# Designing a minibinder for NADH-quinone reductase

The target is NADH-quinone reductase from Colwelliaceae, possibly just one domain of it: MDLTIKSFEGNIYLITENGAIVTGKDNNPLRFDSISEIKEYYRGNMPDRVSLEQHTPYDEMCGLQSSTEPLTLRLQW

The starting design is a helical minibinder of 92 residues: SPYLSKEEFERRSEELTRMFKEYLKDPELMRRIRRLYPPSTVRRFVGYGYMGVKRLREIYEVNGEETANRVLREMMRVGREFEEAVRRARAQ

This is the structural model for those sequences.
């Protein structure tokens, strides 16, 4: 399974599994406060690949919104 | 060890982050760079500028020394590209 961690300003993290957003109760996206918390969530069920997407407020301000992929980093776990 | 110590990693992370943010806060400079470079290149400049020392430290602590140093080396490489882009933009 390919895990993508989407980071946002304010220490907000969302995750996708094979491109599908992971939701919690009430079908809202499951929110995390740190990469450590996400790693703990997958204890005993390690993903095959982990990537970090860096979303920034500058995307809106610099006209980069929607036209390019965010900076993406491969992580090892 | 071929990897930076935790202390040296943090020091380099602080220096690099500061450099990126200094350029990013100049809107005329960034406007010129956006004219000269593809959006994907500019997104890398912006993305690393918003990485922050806290996130780099977390990668070191959670994902390990090897992963953290690889990320920092790539950030350093992109930083050199950013400095070149700044030089080109200022020469216009």
């Amino acid at each position: 399974m390919d895990l993508t961690i989407k980071s946002f300003e304010g220490n907000i993290y969302l995750i996708t599994e094979n491109g599908a957003i992971v939701t919690g109760k009430d079908n809202n996206p499951l929110r995390f406060d740190s990469i450590s918390e996400i790693k703990e969530y997958y204890r005993g069920n390690m993903p095959d690949r982990v990537s970090l997407e860096q979303h920034t407020p500058y995307d809106e301000m610099c006209g980069l919104q929607s036209s390019t992929e965010p900076l993406t980093l491969r992580l090892q776990w | 060890s071929p990897y930076l110590s935790k202390e040296e990693f943090e020091r380099r992370s602080e220096e690099l982050t500061r450099m990126f943010k200094e350029y990013l806060k100049d809107p005329e400079l960034m406007r010129r760079i956006r004219r000269l470079y593809p959006p994907s290149t500019v997104r890398r400049f912006v993305g690393y500028g918003y990485m922050g020392v806290k996130r780099l430290r977390e990668i070191y602590e959670v994902n390990g020394e090897e992963t953290a140093n690889r990320v920092l080396r790539e950030m350093m490489r992109v930083g050199r590209e950013f400095e070149e882009a700044v030089r080109r933009a200022r020469a216009q």

The site on the target includes a helical patch at Ile35, Ser36 and Lys39, a stretch from Thr56 to Pro70, and an exposed run of leucines, Leu71, Leu73 and Leu75. Beside these lie the strand residues Ser7, Asn11, Tyr13 and Gln54.

All structures, and all judgments of whether binding rises, falls or holds, are computed rather than measured. Each step alters the template, meaning the best design so far, and is compared with it.

## Beside the target's Ile35 and leucines

Is binding better after V62D+T67A, or not? Prediction: not; it is far worse. In the template, binder Val62 rests against target Ile35, Ser36 and Lys39, while binder Thr67 meets target Leu75 and hydrogen-bonds to Gln76. The variant has no reliable placement on the target. A charge beside isoleucine may be costly, as may losing threonine's hydroxyl, but the two effects cannot be separated.

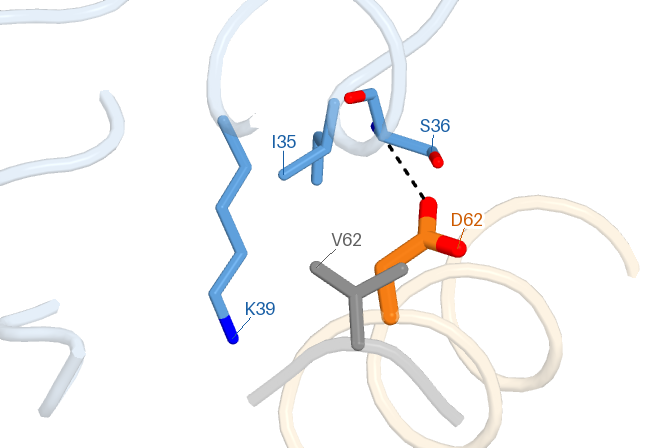
V62D beside target Ile35, Ser36 and Lys39, with the old side chain gray, the new one orange and target residues blue, as in all the close-ups. Throughout, dashed lines are the polar contacts of just the one model drawn; only those that persist from model to model count as bonds in the text.

How would binding shift if the binder took on E66S+V71L? Prediction: it would likely weaken. Binder position 66 has no lasting contact either way. The longer leucine at binder position 71 reaches target Leu73, which valine only grazes, and binder Asn63 gains a hydrogen bond to target Trp77. However, binder Thr67 leaves target Leu75, and binder Tyr50 loses its backbone bond to target Gln54. A snugger local fit need not improve the whole.

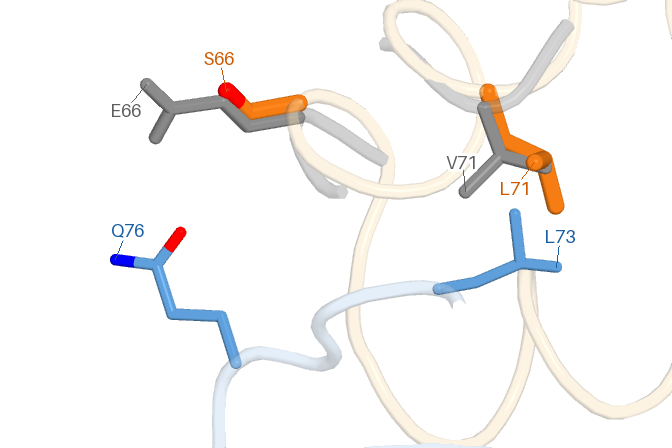
V71L and E66S, with target Leu73 and Gln76.

## Along the target's 56–70 stretch and its surroundings

Is R43L worth making? Prediction: probably not; binding falls sharply. Binder Arg43 forms a salt bridge with target Asp59 and hydrogen-bonds to the backbone of Leu64, Thr68 and Glu69. Leucine can do neither. The binder adopts a different pose, with its Leu43 against target Lys6, Leu14, Ile21 and Pro29, suggesting that the arginine anchors the original arrangement.

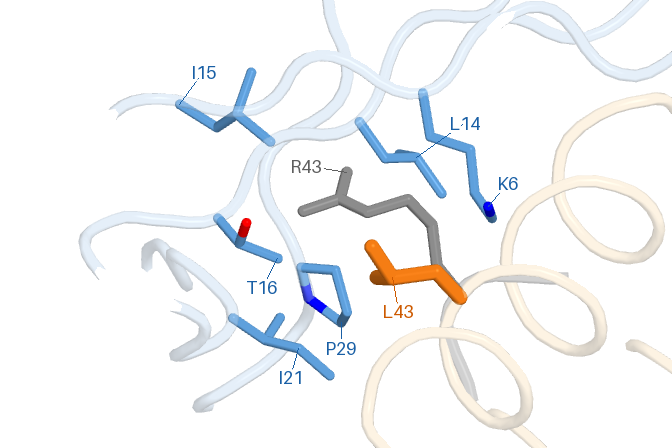
R43L, with the old binder laid onto the new pose, near target Lys6, Leu14, Ile21 and Pro29.

Tighter or looser binding after R34Y? Prediction: neither, really. Binder Arg34 lies against target Cys62, whereas tyrosine lies against Leu64, and binder Tyr50 loses its backbone bond to target Gln54. One large side chain seems able to stand in for another here. The template stays.

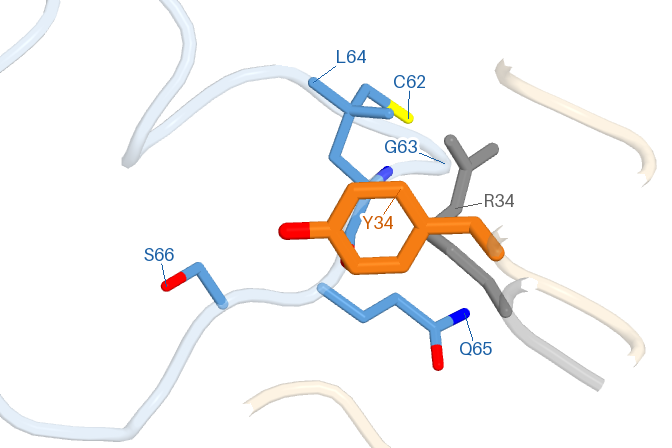
R34Y beside target Cys62, Leu64 and Gln65.

Does R34T+V62N improve binding, or not? Prediction: not; it is much worse. No dependable complex emerges. Threonine probably lacks the reach of binder Arg34 toward target Cys62, and asparagine puts a polar group where binder Val62 meets target Ile35. Both polar replacements of Val62 fare badly, though each comes with a second change.

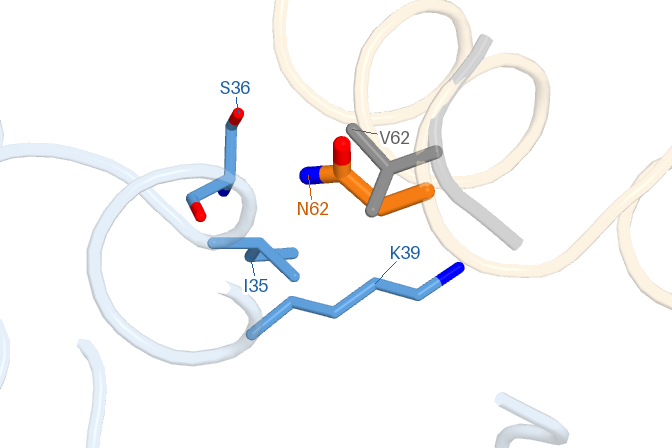
V62N laid onto the earlier design's pose, beside target Ile35, Ser36 and Lys39.

How would binding respond to S40E? Prediction: it would probably not shift. Serine and glutamate at binder position 40 both merely brush target Thr68, so the added charge apparently finds little to attract or repel. The template keeps serine.

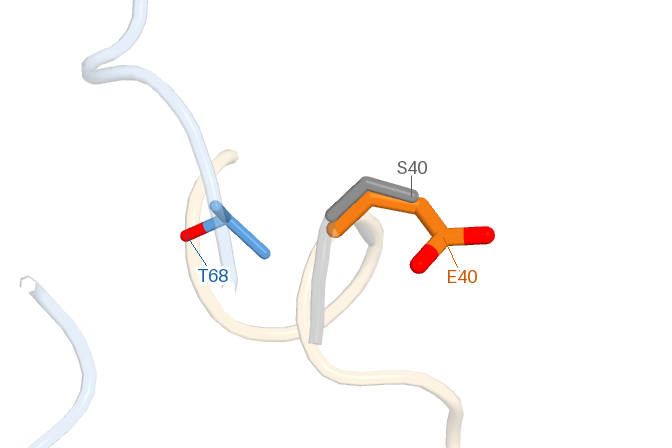
S40E near target Thr68.

## Around the target's strands

Is E66Q worth a try? Prediction: probably, yes; binding gains. Neither side chain at binder position 66 holds a contact with the target. Elsewhere, binder Arg43 settles against target Asp59 and Gln65, and binder Met51 against target Gln54, while hydrogen bonds from Arg43 to target Thr68 and from binder Tyr50 to Gln54 drop out.

Removing a negative charge might help near an acidic target, but serine removes it too, in a pair that fares worse. The cause remains uncertain. This variant becomes the template.

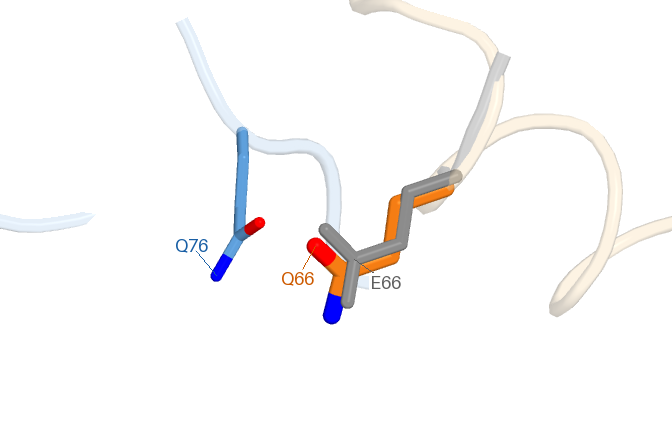
E66Q, with target Gln76.

Tighter or looser after R70S? Prediction: much looser. Binder Arg70 only skims target Arg74 in this template, although it bonds to that residue's backbone in the starting design. Serine is out of reach, and distant contacts slip too, including binder Arg34 with target Cys62. The arginine may steady this edge, but its light contact hardly explains so large a loss.

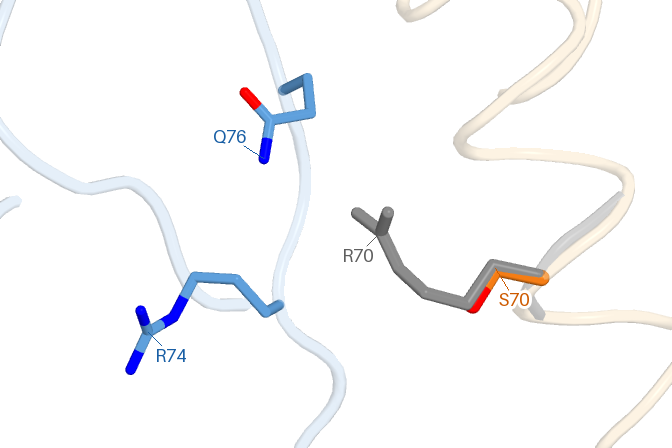
R70S near target Arg74 and Gln76.

Is binding better with Y48F+R55V, or not? Prediction: better, yes. Phenylalanine at binder position 48 keeps the ring against target Leu71 and Leu73. Binder Arg55 hydrogen-bonds to target Ser7, Tyr13 and Gln54, and valine gives all of that up, scarcely reaching the surface.

Its neighbors engage instead: binder Lys54 meets target Asn11, and binder Glu58 bonds to target Tyr13. The smaller residue may make room for them, though neither change is tested alone. Both enter the template.

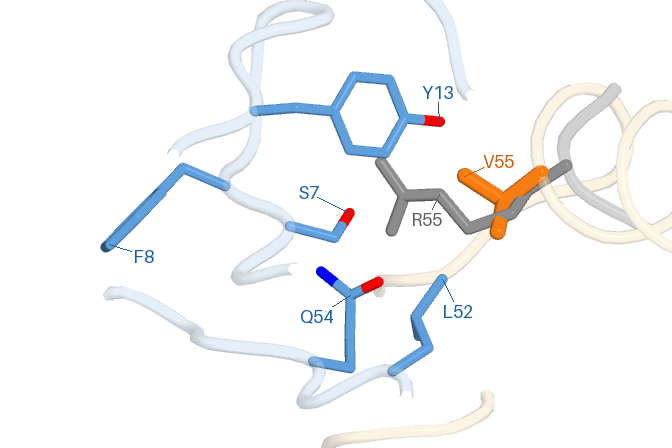
R55V near target Ser7, Tyr13, Leu52 and Gln54.

How would binding shift with E10L+F48Y+R77E? Prediction: it would probably strengthen. The restored binder Tyr48 covers target Leu71 and Leu73 just as phenylalanine does, and binder Arg43 regains a contact with target Gln65 that lapsed in the previous step. Binder positions 10 and 77 make no sustained contact, so they could act through the binder's own fold. The contacts single out no cause, and all three changes carry forward.

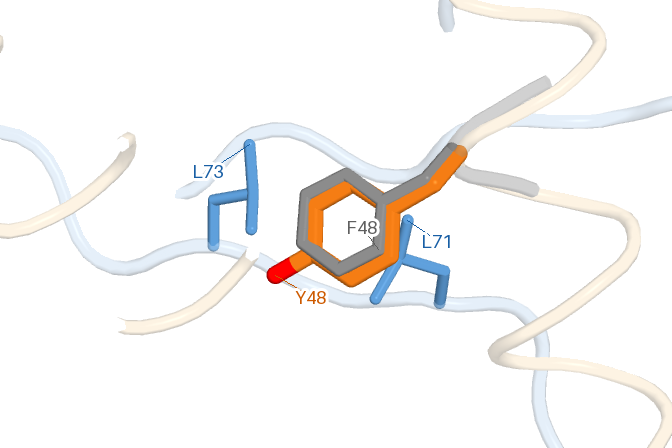
F48Y beside target Leu71 and Leu73.

## Around the rim of the site

Is M30Q+R34P+E58S worth adopting? Prediction: probably not; binding falls. Binder Met30 loses its faint touch on target Tyr58. Binder Arg34, which in this template bonds to Tyr58 and leans on target Cys62, gives way to a proline that does neither and may strain the helix. Serine at binder position 58 still meets target Ile35 but lacks glutamate's bonds to its backbone and to Tyr13. Any of these could contribute.

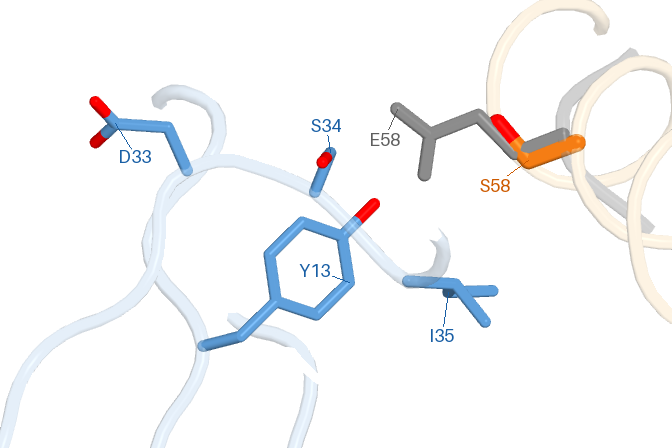
E58S beside target Tyr13, Ser34 and Ile35.

Tighter or looser binding with T67E? Prediction: looser. Binder Thr67 sits against target Leu75, whereas glutamate lies against Gln76. Binder Arg34 also loses its bond to target Tyr58, and binder Lys54 parts from target Asn11. Threonine's compact, partly nonpolar side chain probably suits the leucine better than a long, charged one.

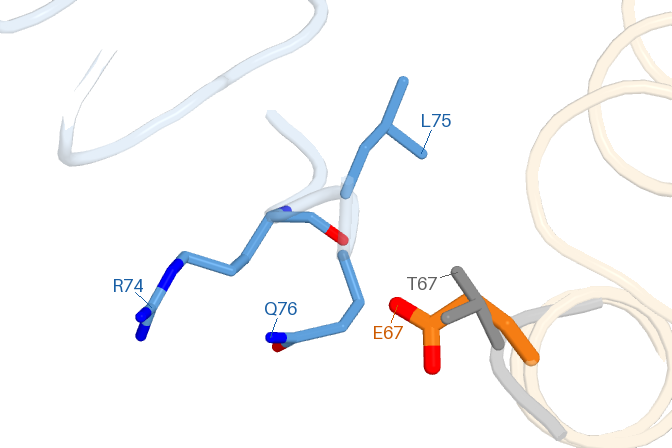
T67E near target Arg74, Leu75 and Gln76.

Is binding improved by Y48T+Y50W+K54L, or not? Prediction: not; it is far worse. The variant finds no convincing position on the target. Threonine removes the ring covering target Leu71 and Leu73. Tryptophan adds bulk where binder Tyr50 fits against target Glu9, Thr56, Pro57 and Tyr58. Leucine cannot repeat the bond from binder Lys54 to the backbone of target Asp33. Each is a plausible cost, and none is isolated.

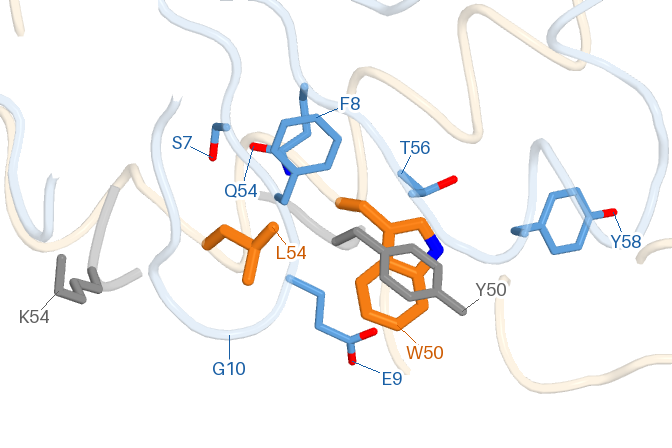
Y50W and K54L laid onto the earlier design's pose, near target Glu9, Gln54, Thr56 and Tyr58.

What would R88K do to binding? Prediction: it would probably stay the same. Binder position 88 lies away from the target on helix 5, and the swap preserves its positive charge. The template keeps arginine.

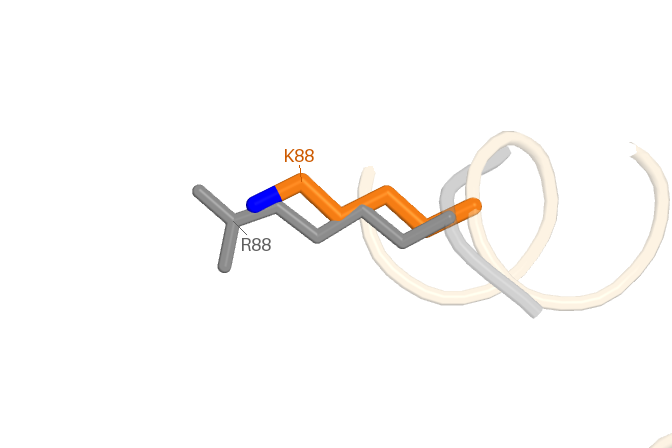
R88K, with no target residue close enough to draw.

## The binder's third and fourth helices

Is R43H+R44S+G47Q worthwhile? Prediction: probably not; binding drops steeply. Histidine at binder position 43 hydrogen-bonds to target Asp59 and touches Thr68, but lacks arginine's salt bridge and broad reach. Binder position 44 loses a marginal contact with target Leu71. Glutamine replacing binder Gly47 adds contacts with target Thr56, Pro70 and Leu71, yet binder Tyr48 leaves target Leu73. A weakened anchor and crowding may both be involved.

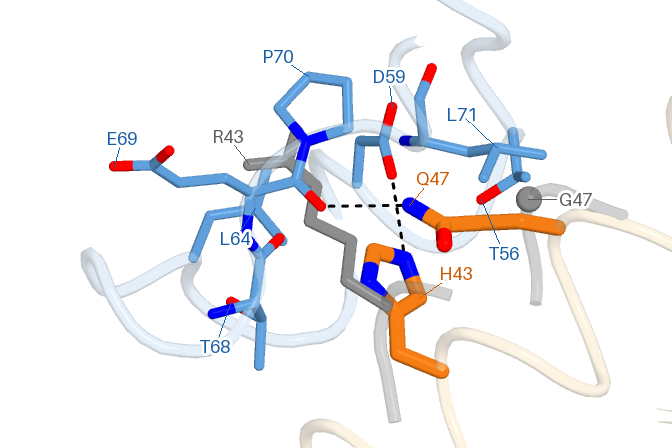
R43H and G47Q among target Thr56, Asp59, Thr68, Pro70 and Leu71.

Tighter or looser after G47W? Prediction: far looser. Binder Gly47 lies just within reach of target Gln54, Thr56 and Leu71. With tryptophan there, no trustworthy pose is found. Glycine's lack of a side chain probably lets helix 3 approach closely, leaving no space for a double ring.

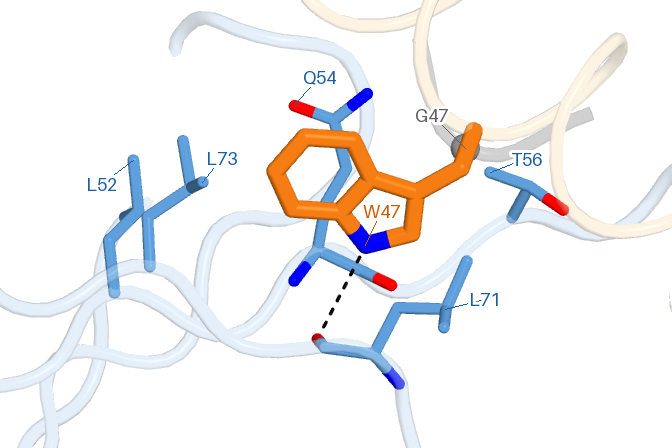
G47W beside target Gln54, Thr56, Leu71 and Leu73.

Is binding better after K54I, or not? Prediction: not; it is worse. Binder Lys54 lies along target Asn11 and bonds to the backbone of Asp33. Isoleucine makes only a glancing contact with Asn11 and has no amino group to offer. This polar spot seems to prefer a long hydrogen-bond donor.

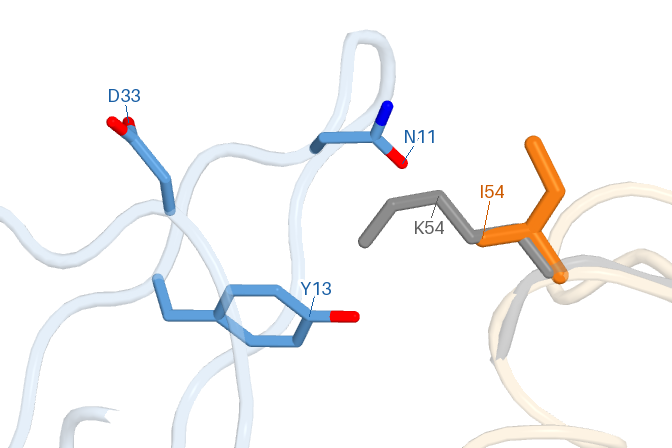
K54I near target Asn11, Tyr13 and Asp33.

How would binding shift if the binder took on G47K? Prediction: it would likely weaken a great deal. Unlike glycine, the lysine forms a salt bridge with target Asp59, bonds to the backbone of Gln54 and presses against Thr56 and Leu71. But binder Arg34 loses target Tyr58 and Cys62, and binder Arg43 loses target Gln65. Attractive new contacts apparently cannot repay the disturbance of fitting a side chain here.

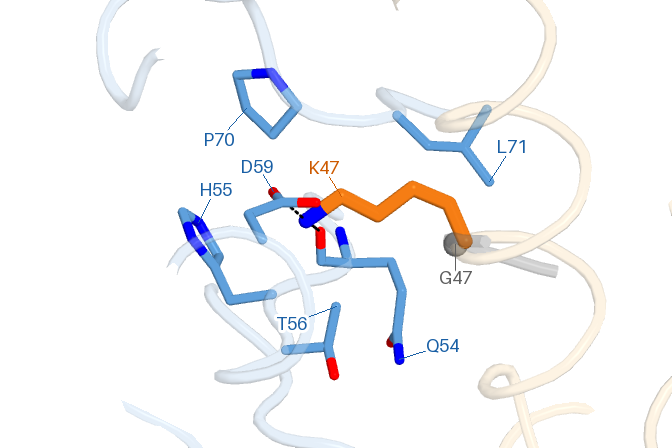
G47K among target Gln54, Thr56, Asp59 and Leu71.

Is V46K+G47S+N63L worth making? Prediction: probably not; binding falls a long way. Binder Val46 nestles against target Thr56 and Tyr58, which lysine only brushes. Serine at binder position 47 adds no firm contact. Leucine at binder position 63 keeps target Leu75 and reaches Trp77, but forfeits asparagine's bond to the backbone of Gln76. Binder Arg34 again loses its partners. The result fits a tight space at position 47, though the other changes could equally be responsible.

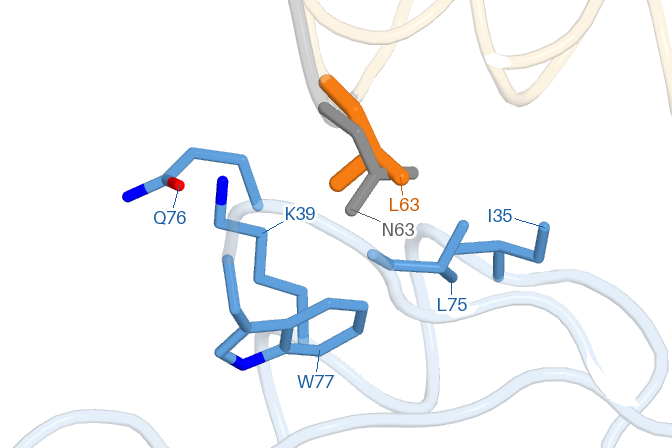
N63L near target Leu75, Gln76 and Trp77.

## What this target wants

The best design carries E10L+R55V+E66Q+R77E, with its Tyr48 restored. It has a confidently modelled interface and is predicted to bind far better than the start: SPYLSKEEFLRRSEELTRMFKEYLKDPELMRRIRRLYPPSTVRRFVGYGYMGVKVLREIYEVNGEQTANRVLREMMEVGREFEEAVRRARAQ

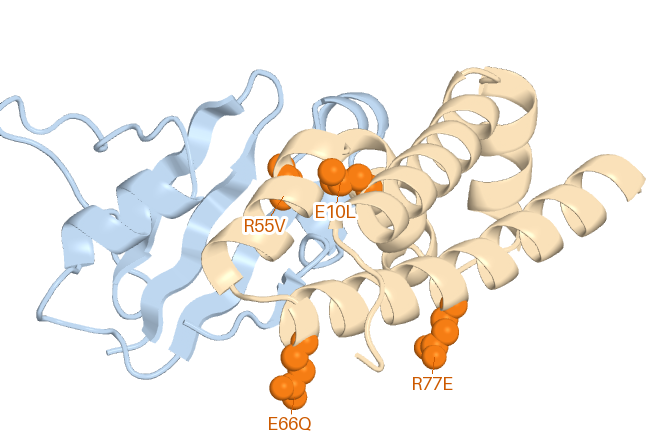
The whole final complex, with the target pale blue, the binder pale orange and side chains that differ from the start as orange spheres.

The predictions favor a binder whose third helix lies close against the target. Binder Arg43 supplies a long, positive side chain for target Asp59 and the nearby loop backbone, while binder position 47 does best as glycine. An aromatic ring at binder position 48 covers target Leu71 and Leu73, and binder Val46 and Tyr50 fit against target Thr56 and Tyr58, although those positions change only in combinations.

Around that core, the predictions favor binder Lys54 for target Asn11 and Asp33, binder Thr67 for target Leu75, and binder Arg70 near target Arg74. With less direct evidence, they favor a large residue at binder position 34, a small one at 55, Glu58 bonding to target Tyr13, and nonpolar Val62 beside target Ile35. Binder Gln66 is favored over glutamate despite making no steady contact.

The changes to avoid, by these predictions, are bulk at binder position 47, shorter side chains at 43 or 70, nonpolar ones at 54, glutamate at 67 and probably polar ones at 62. A new contact deserves caution whenever it comes at the expense of the surrounding fit.